The site on the Surface-adhesin protein E-like domain-containing protein of Silvimonas posed a mixed chemical problem: nonpolar side chains, which are readily buried, lay among charged groups, which are costly to bury without a partner. Nothing was tested at the bench, and all structures and binding effects were computed.

Target sequence: MLPLLLATTLFSLDGTNQIDMDSVKRMGNVVTVRMATSGLKLDKDPRIANALSDLELDCTAHKARIVDSFYFDQGYKLVNKTPPHDSKLTPYTDDSVFALVEAKLCDVPALLPAPAPASTK

Starting nanobody: QVQLVESGGGLVQAGGSLRLSCAASGATFILYQMTWFRQAPGKEREFVAAVGGFGDTTTYLPSVKGRFTISRDNAKNTVYLQMSSLKPEDTAVYYCGGVRGRYSTNEEDITYWGQGTQVTVSS

A model of the two together, with the target as the first chain:
């Protein structure tokens, strides 16, 4: 059950992370997207099983941040949220979920000028 | 350092089929849009096909759409170009290219290139 994801197009990045393709916004080289994470087991709060996070990623700099997160139990009852972060975009490693977001969202034509015919200088 | 190695080129009769492969190493392959370009003798290099990192976004040169299929196998770090209904005008050296974090059909945006594989289509 996805009570916070209305009639939207979800894309699975891996077995636990999906992105809401209808939430994608682009401003220059920066994309934002909402991500749903399932199967969470956090020692600090065992109630938490699911999260919705707003992500911001710079496709050119290869830096990202989590803007905010909402944490839910298995029944999708809200149990915690993080406040908006004063955070800078920071580098991520190639094995992070941010790399998968990059691979899905940064290779679309809206991030580049219209292609020119093949030419070399 | 990323290395791209094409294979599968050769001589084929018009109407025939051929599958090109490009094996990548030295990079996290899913991060790269993979692209095929080609260059016929006396002509500029031209875009043929591109596939995004997850394999579900593709773009084709209009003259090859319906005849060529680009695909990728991220477990094998390999991109393919399946060519069908080949014509003499498809004769060219085919190059594999890669770019990270952007989509492009422009050869100037490609960061890594293979050495190329010759495809010759005889009538």

Numbering ran sequentially along each chain, without an antibody scheme. A script made each set of binder edits on the best design so far, the baseline. Initially, binder Thr28 and Leu31 in CDR1 lay against target Asp94. In CDR2, Phe54 rested on target Phe11, Leu13, Leu100, Ala103 and Lys104, and Asp56 paired with that lysine.

The first mutant combined p.Arg100Thr, p.Gly101Leu and p.Arg102Val in CDR3, and computed binding went down sharply. Binder Arg100 had formed salt bridges with target Asp94 and Glu102, which threonine could not reproduce. Losing them may have contributed, but the mutant could not be placed reliably on the target.

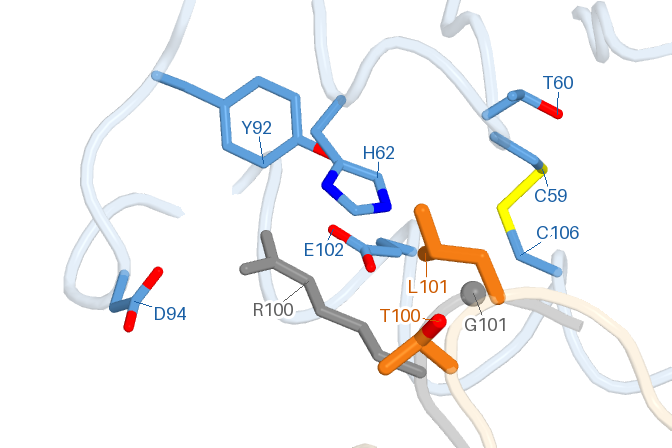
Edits p.Gly101Leu and p.Arg100Thr on the earlier pose near target His62, Asp94 and Glu102, with old side chains gray, new ones orange and target residues blue. Each close-up shows one of several predicted models, with close polar atoms joined by dashes; the text goes by what most predictions agree on, which may be fewer bonds.

With p.Gly52Leu in CDR2 and p.Tyr103Val in CDR3, predicted binding was reduced. Binder Tyr103 had covered target Asp107, Val108 and Pro109, while Gly52 grazed Asp107. Valine offered less surface and leucine might have crowded the aspartate, although the resulting pose was uncertain.

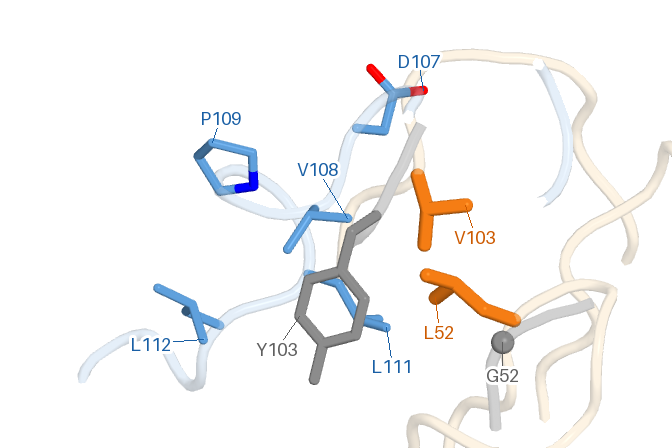
Edits p.Tyr103Val and p.Gly52Leu near target Asp107, Val108 and Pro109.

The combination of p.Ile30Val, p.Gly52Leu and p.Tyr103Ser gave a large predicted loss. Binder Ile30, in CDR1, had only brushed target Leu100 and Ala103. Serine at binder position 103 was probably too short to replace the ring's packing, but no dependable complex emerged to show this.

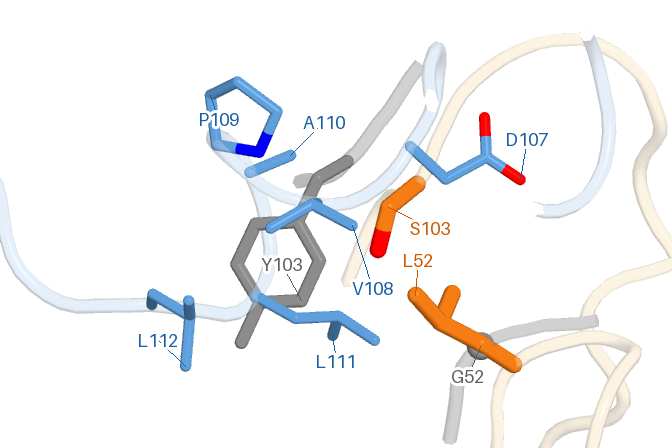
Edits p.Tyr103Ser and p.Gly52Leu beside target Asp107 to Leu112.

A mutant carrying p.Thr28Glu, p.Leu31Gln and p.Tyr103Asn was expected to be a much weaker binder. Its placement was unresolved. Binder Thr28 had hydrogen-bonded to target Asp94, which glutamate could repel, and glutamine made polar a side chain that had lain against target Asp94, Ala99 and Glu102.

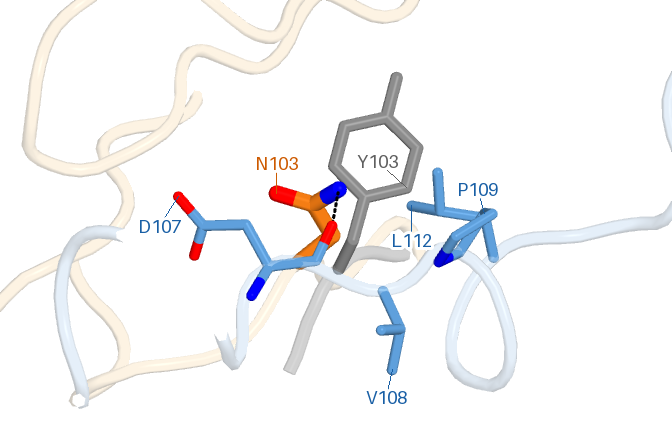
Edit p.Tyr103Asn beside target Asp107, Val108 and Pro109.

Predicted affinity increased with p.Gly101Ser and p.Tyr103Arg. Where glycine had made only glancing contact, binder Ser101 hydrogen-bonded to target Glu102. Binder Arg103 still lay against target Asp107 and Pro109, but added a salt bridge to Asp107 and backbone hydrogen bonds with Val108 and Ala110. Binder Thr57 gained a hydrogen bond to target Asp107 as Gly53 lost one, and binder Asp56 moved near that like charge. Supplying partners for both acids plausibly helped, and the pair entered the baseline.

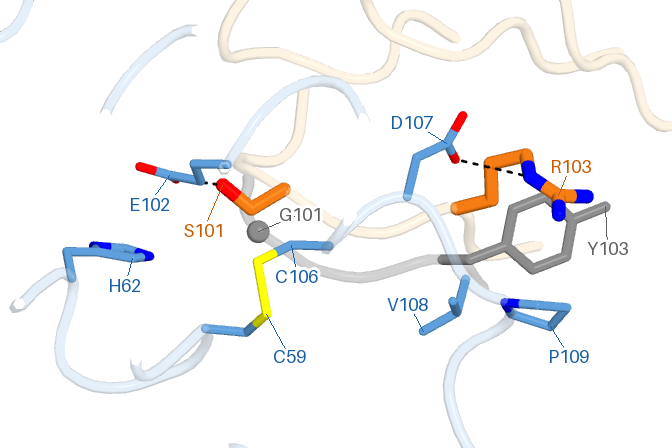
Edits p.Tyr103Arg and p.Gly101Ser with target Glu102, Asp107 and Pro109.

Introducing p.Ile30Phe, p.Gly52Arg and p.Ser101Leu lowered computed binding steeply. Leucine lacked the hydroxyl that binder Ser101 had offered target Glu102. All three edits added bulk, so crowding was also possible, and no trustworthy pose was obtained.

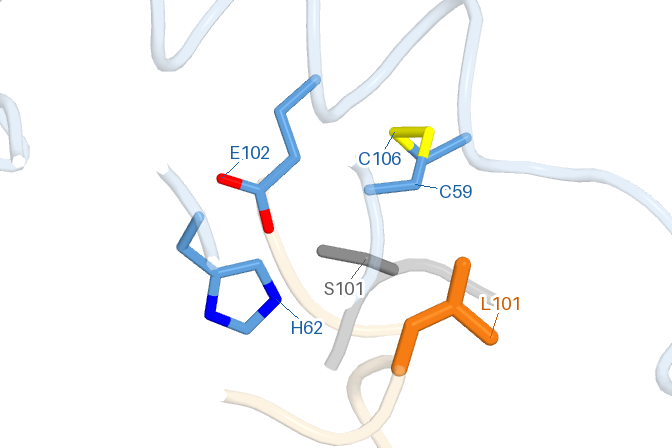
Edit p.Ser101Leu on the earlier pose near target His62 and Glu102.

The edits p.Phe54Trp and p.Val99Ser produced a predicted loss. Binder Trp54 kept the phenylalanine's contacts and added a hydrogen bond to the backbone of target Leu100. Binder position 99, in CDR3, had no lasting target contact before or after. The contacts did not explain the decline.

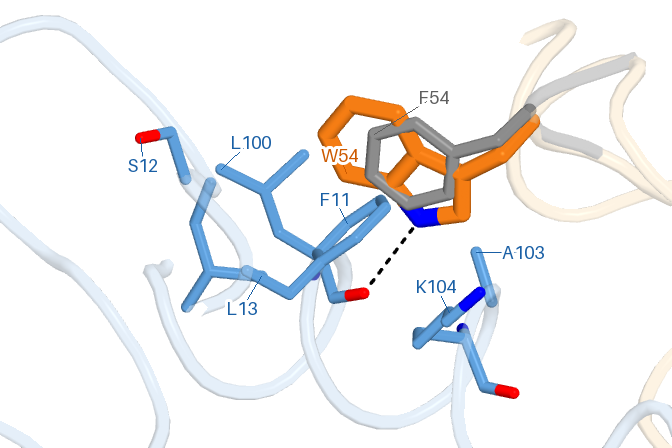
Edit p.Phe54Trp among target Phe11, Leu13 and Leu100, with the old binder laid onto the new pose.

When p.Phe54Trp accompanied p.Arg100Ser and p.Arg102Lys, predicted affinity decreased greatly. Binder Arg100 had lain against target His62 and paired with Glu102, while binder Arg102 had touched target Ala110. The binding mode became uncertain, and loss of the salt bridge was one likely contributor.

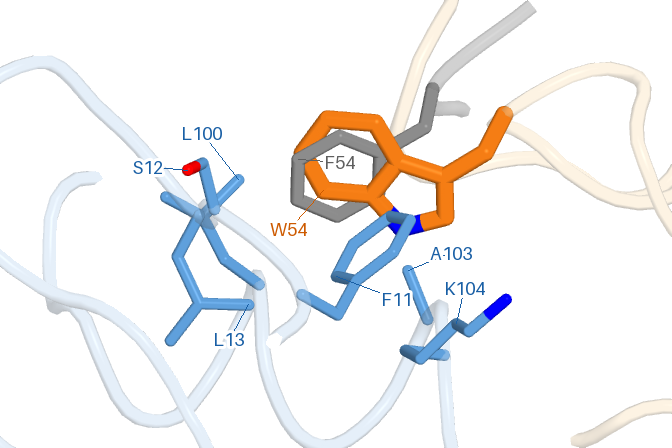
Edit p.Phe54Trp near target Phe11, Leu13 and Lys104.

Predicted binding was strongly reduced by p.Ile30Ala, p.Thr57Glu and p.Arg103Ala. Binder Thr57 and Arg103 had both engaged target Asp107, so the edits removed its cationic partner and put an acid nearby. Alanine also shortened the side chain that had met target Leu100. These explanations lacked a reliable structure to support them.

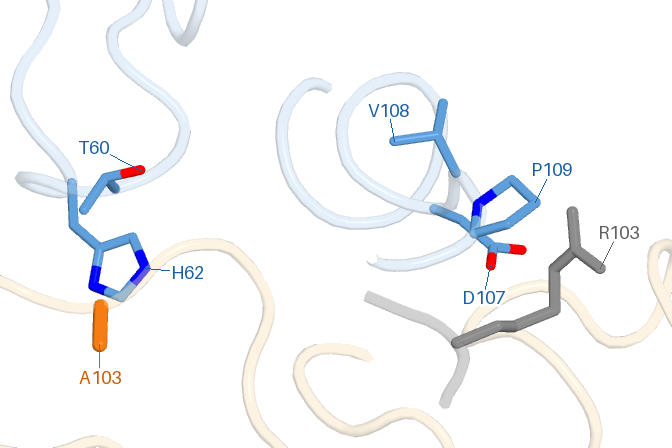
Edit p.Arg103Ala on the earlier pose beside target Asp107, Val108 and Pro109.

Computed binding went up with p.Phe54Trp, p.Asn106Lys and p.Glu107Pro. Binder Trp54 again added a hydrogen bond to the target Leu100 backbone, and binder Arg103 gained one to the target Asp107 backbone. Neither new CDR3 residue made steady contact, although they might have shaped the loop or made its charge suit the acidic surface. Given its earlier results, tryptophan alone could not be credited. All three edits were carried forward.

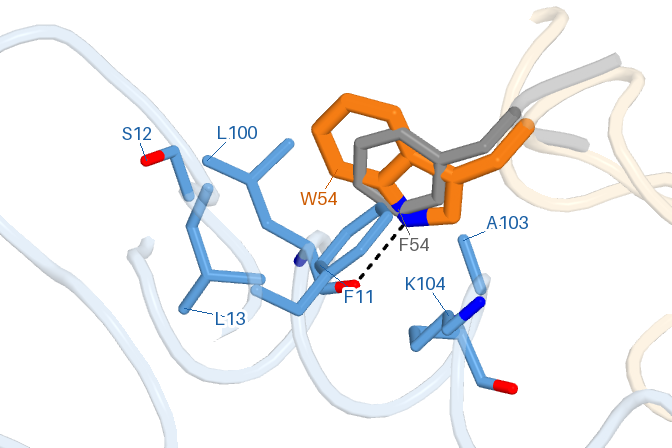
Edit p.Phe54Trp with target Phe11, Leu13, Leu100 and Ala103.

Combining p.Ile30Val with p.Arg103Tyr was expected to give a weaker binder. Valine preserved the contact with target Ala103. Tyrosine lay on target Val108 and Pro109 but gave up the arginine's salt bridge and hydrogen bond to Asp107, suggesting that charge pairing mattered more than ring packing here. Binder Thr28 and Thr57 also lost hydrogen bonds, while Gly53 regained one.

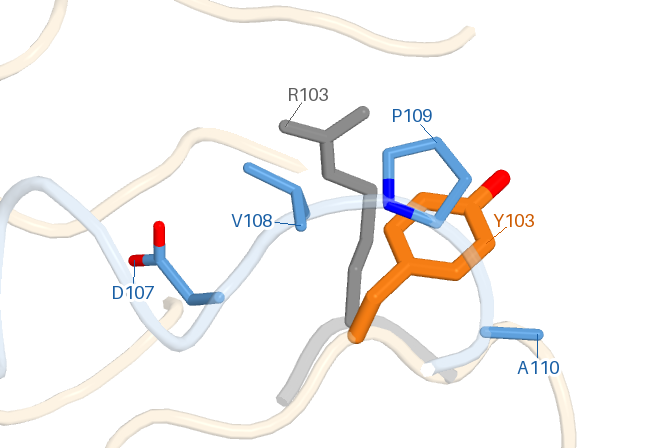
Edit p.Arg103Tyr near target Asp107, Val108 and Pro109.

A large predicted loss followed p.Gly52Ser, p.Thr58Ala and p.Val99Ser. Binder Ser52 pressed more closely on target Asp107 than glycine had, and binder Thr57 and Arg103 lost hydrogen bonds to that residue. The other edited positions remained out of steady contact.

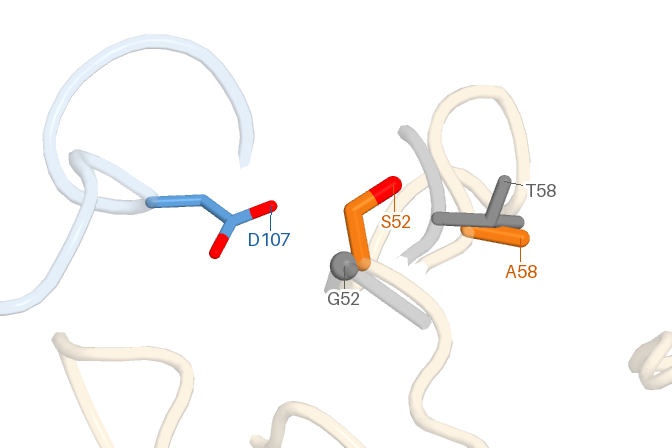
Edits p.Gly52Ser and p.Thr58Ala with target Asp107.

With only p.Gly52Ser and p.Thr58Ala, computed binding again fell far below the baseline. The edit at position 99 was therefore unnecessary for a large decline. Binder Ser52 merely grazed target Asp107, and the Thr57 hydrogen bond disappeared. Binder Thr58 might have supported CDR2 indirectly, but the contacts explained little.

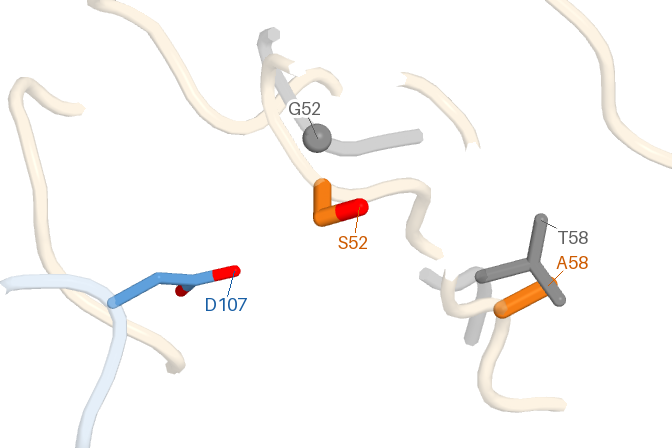
Edits p.Gly52Ser and p.Thr58Ala near target Asp107.

For p.Arg100Gly, p.Ser101Gln and p.Arg102Gly, predicted affinity decreased sharply. Binder Arg100 and Ser101 had both bonded to target His62 and Glu102, whereas binder Arg102 had made only light contacts. The edits removed two positive charges and probably loosened CDR3, and no convincing pose was found.

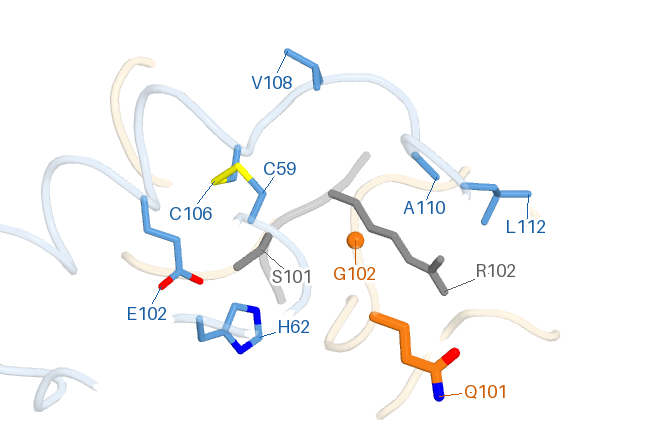
Edits p.Ser101Gln and p.Arg102Gly on the earlier pose near target His62, Glu102 and Cys106.

The mutant with p.Gln33Ala, p.Gly52Ser and p.Val99Ser showed a predicted gain and became the baseline. Alanine in CDR1 removed a faint contact with target Asp107, which binder Ser52 still brushed. Binder Arg103 now hydrogen-bonded to Asp107 through its own backbone instead of the target's, while binder Thr28 and Thr57 lost hydrogen bonds. The contacts did not account for the gain. Both serines had appeared in mutants predicted to be weaker, so their effect apparently depended on the accompanying edits.

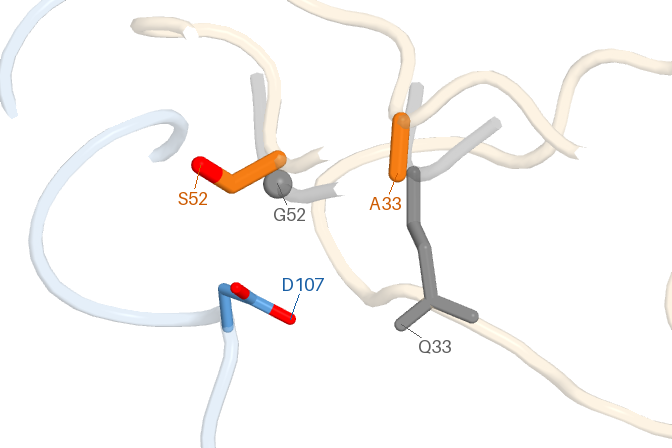
Edits p.Gly52Ser and p.Gln33Ala near target Asp107.

Predicted binding was reduced with p.Ile30Met, p.Leu31Val and p.Thr57His. Methionine only skimmed target Leu100, on which isoleucine had rested, and the shorter valine retained target Glu102 but lost Asp94 and Ala99. Histidine, like threonine, scarcely reached target Asp107. Binder Arg100 also lost its hydrogen bond to target His62. Thinner CDR1 packing was a plausible cause.

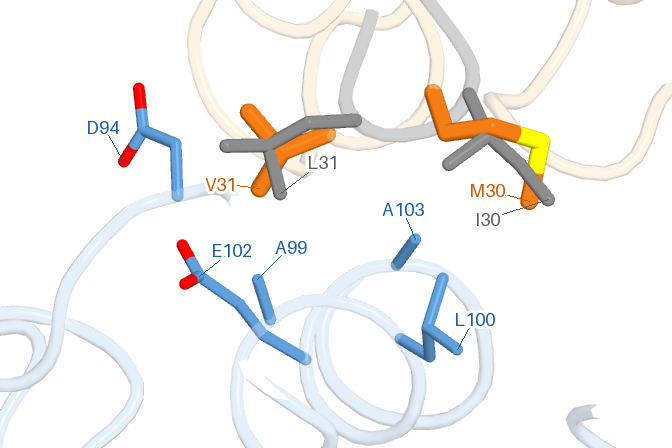
Edits p.Leu31Val and p.Ile30Met near target Asp94, Ala99, Leu100 and Glu102.

The best design overall carried p.Gln33Ala, p.Gly52Ser, p.Phe54Trp, p.Val99Ser, p.Gly101Ser, p.Tyr103Arg, p.Asn106Lys and p.Glu107Pro. It had a confidently modelled interface and was expected to be a much stronger binder than the starting nanobody.

Final sequence: QVQLVESGGGLVQAGGSLRLSCAASGATFILYAMTWFRQAPGKEREFVAAVSGWGDTTTYLPSVKGRFTISRDNAKNTVYLQMSSLKPEDTAVYYCGGSRSRRSTKPEDITYWGQGTQVTVSS

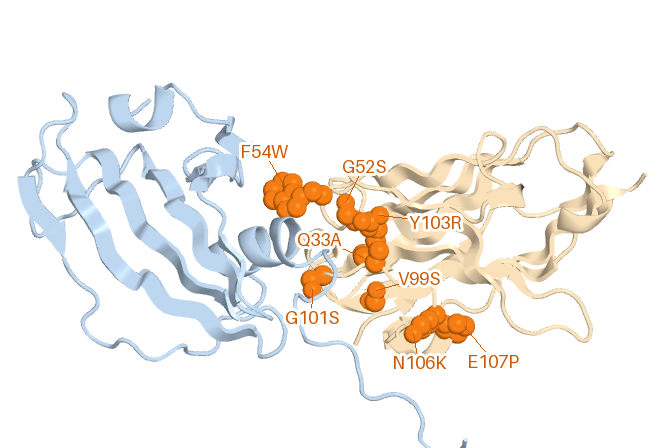
The whole final complex, with the target pale blue, the binder pale orange and side chains that differ from the start as orange spheres.

Although no edit was tested alone, the predictions favored a cationic, hydrogen-bonding CDR3: binder Arg100 against target His62, Asp94 and Glu102, a small hydroxyl at position 101 for Glu102, and arginine at 103 for Asp107. They also favored an aromatic residue at binder position 54 over target Phe11, Leu13 and Leu100, with binder Asp56 paired to target Lys104, and retention of binder Ile30 and Leu31 against the target helix. They disfavored combinations that removed Arg100 or Arg103, put bulk at binder position 52 or 101, replaced Thr58 with alanine, or introduced acids beside target Asp94 or Asp107.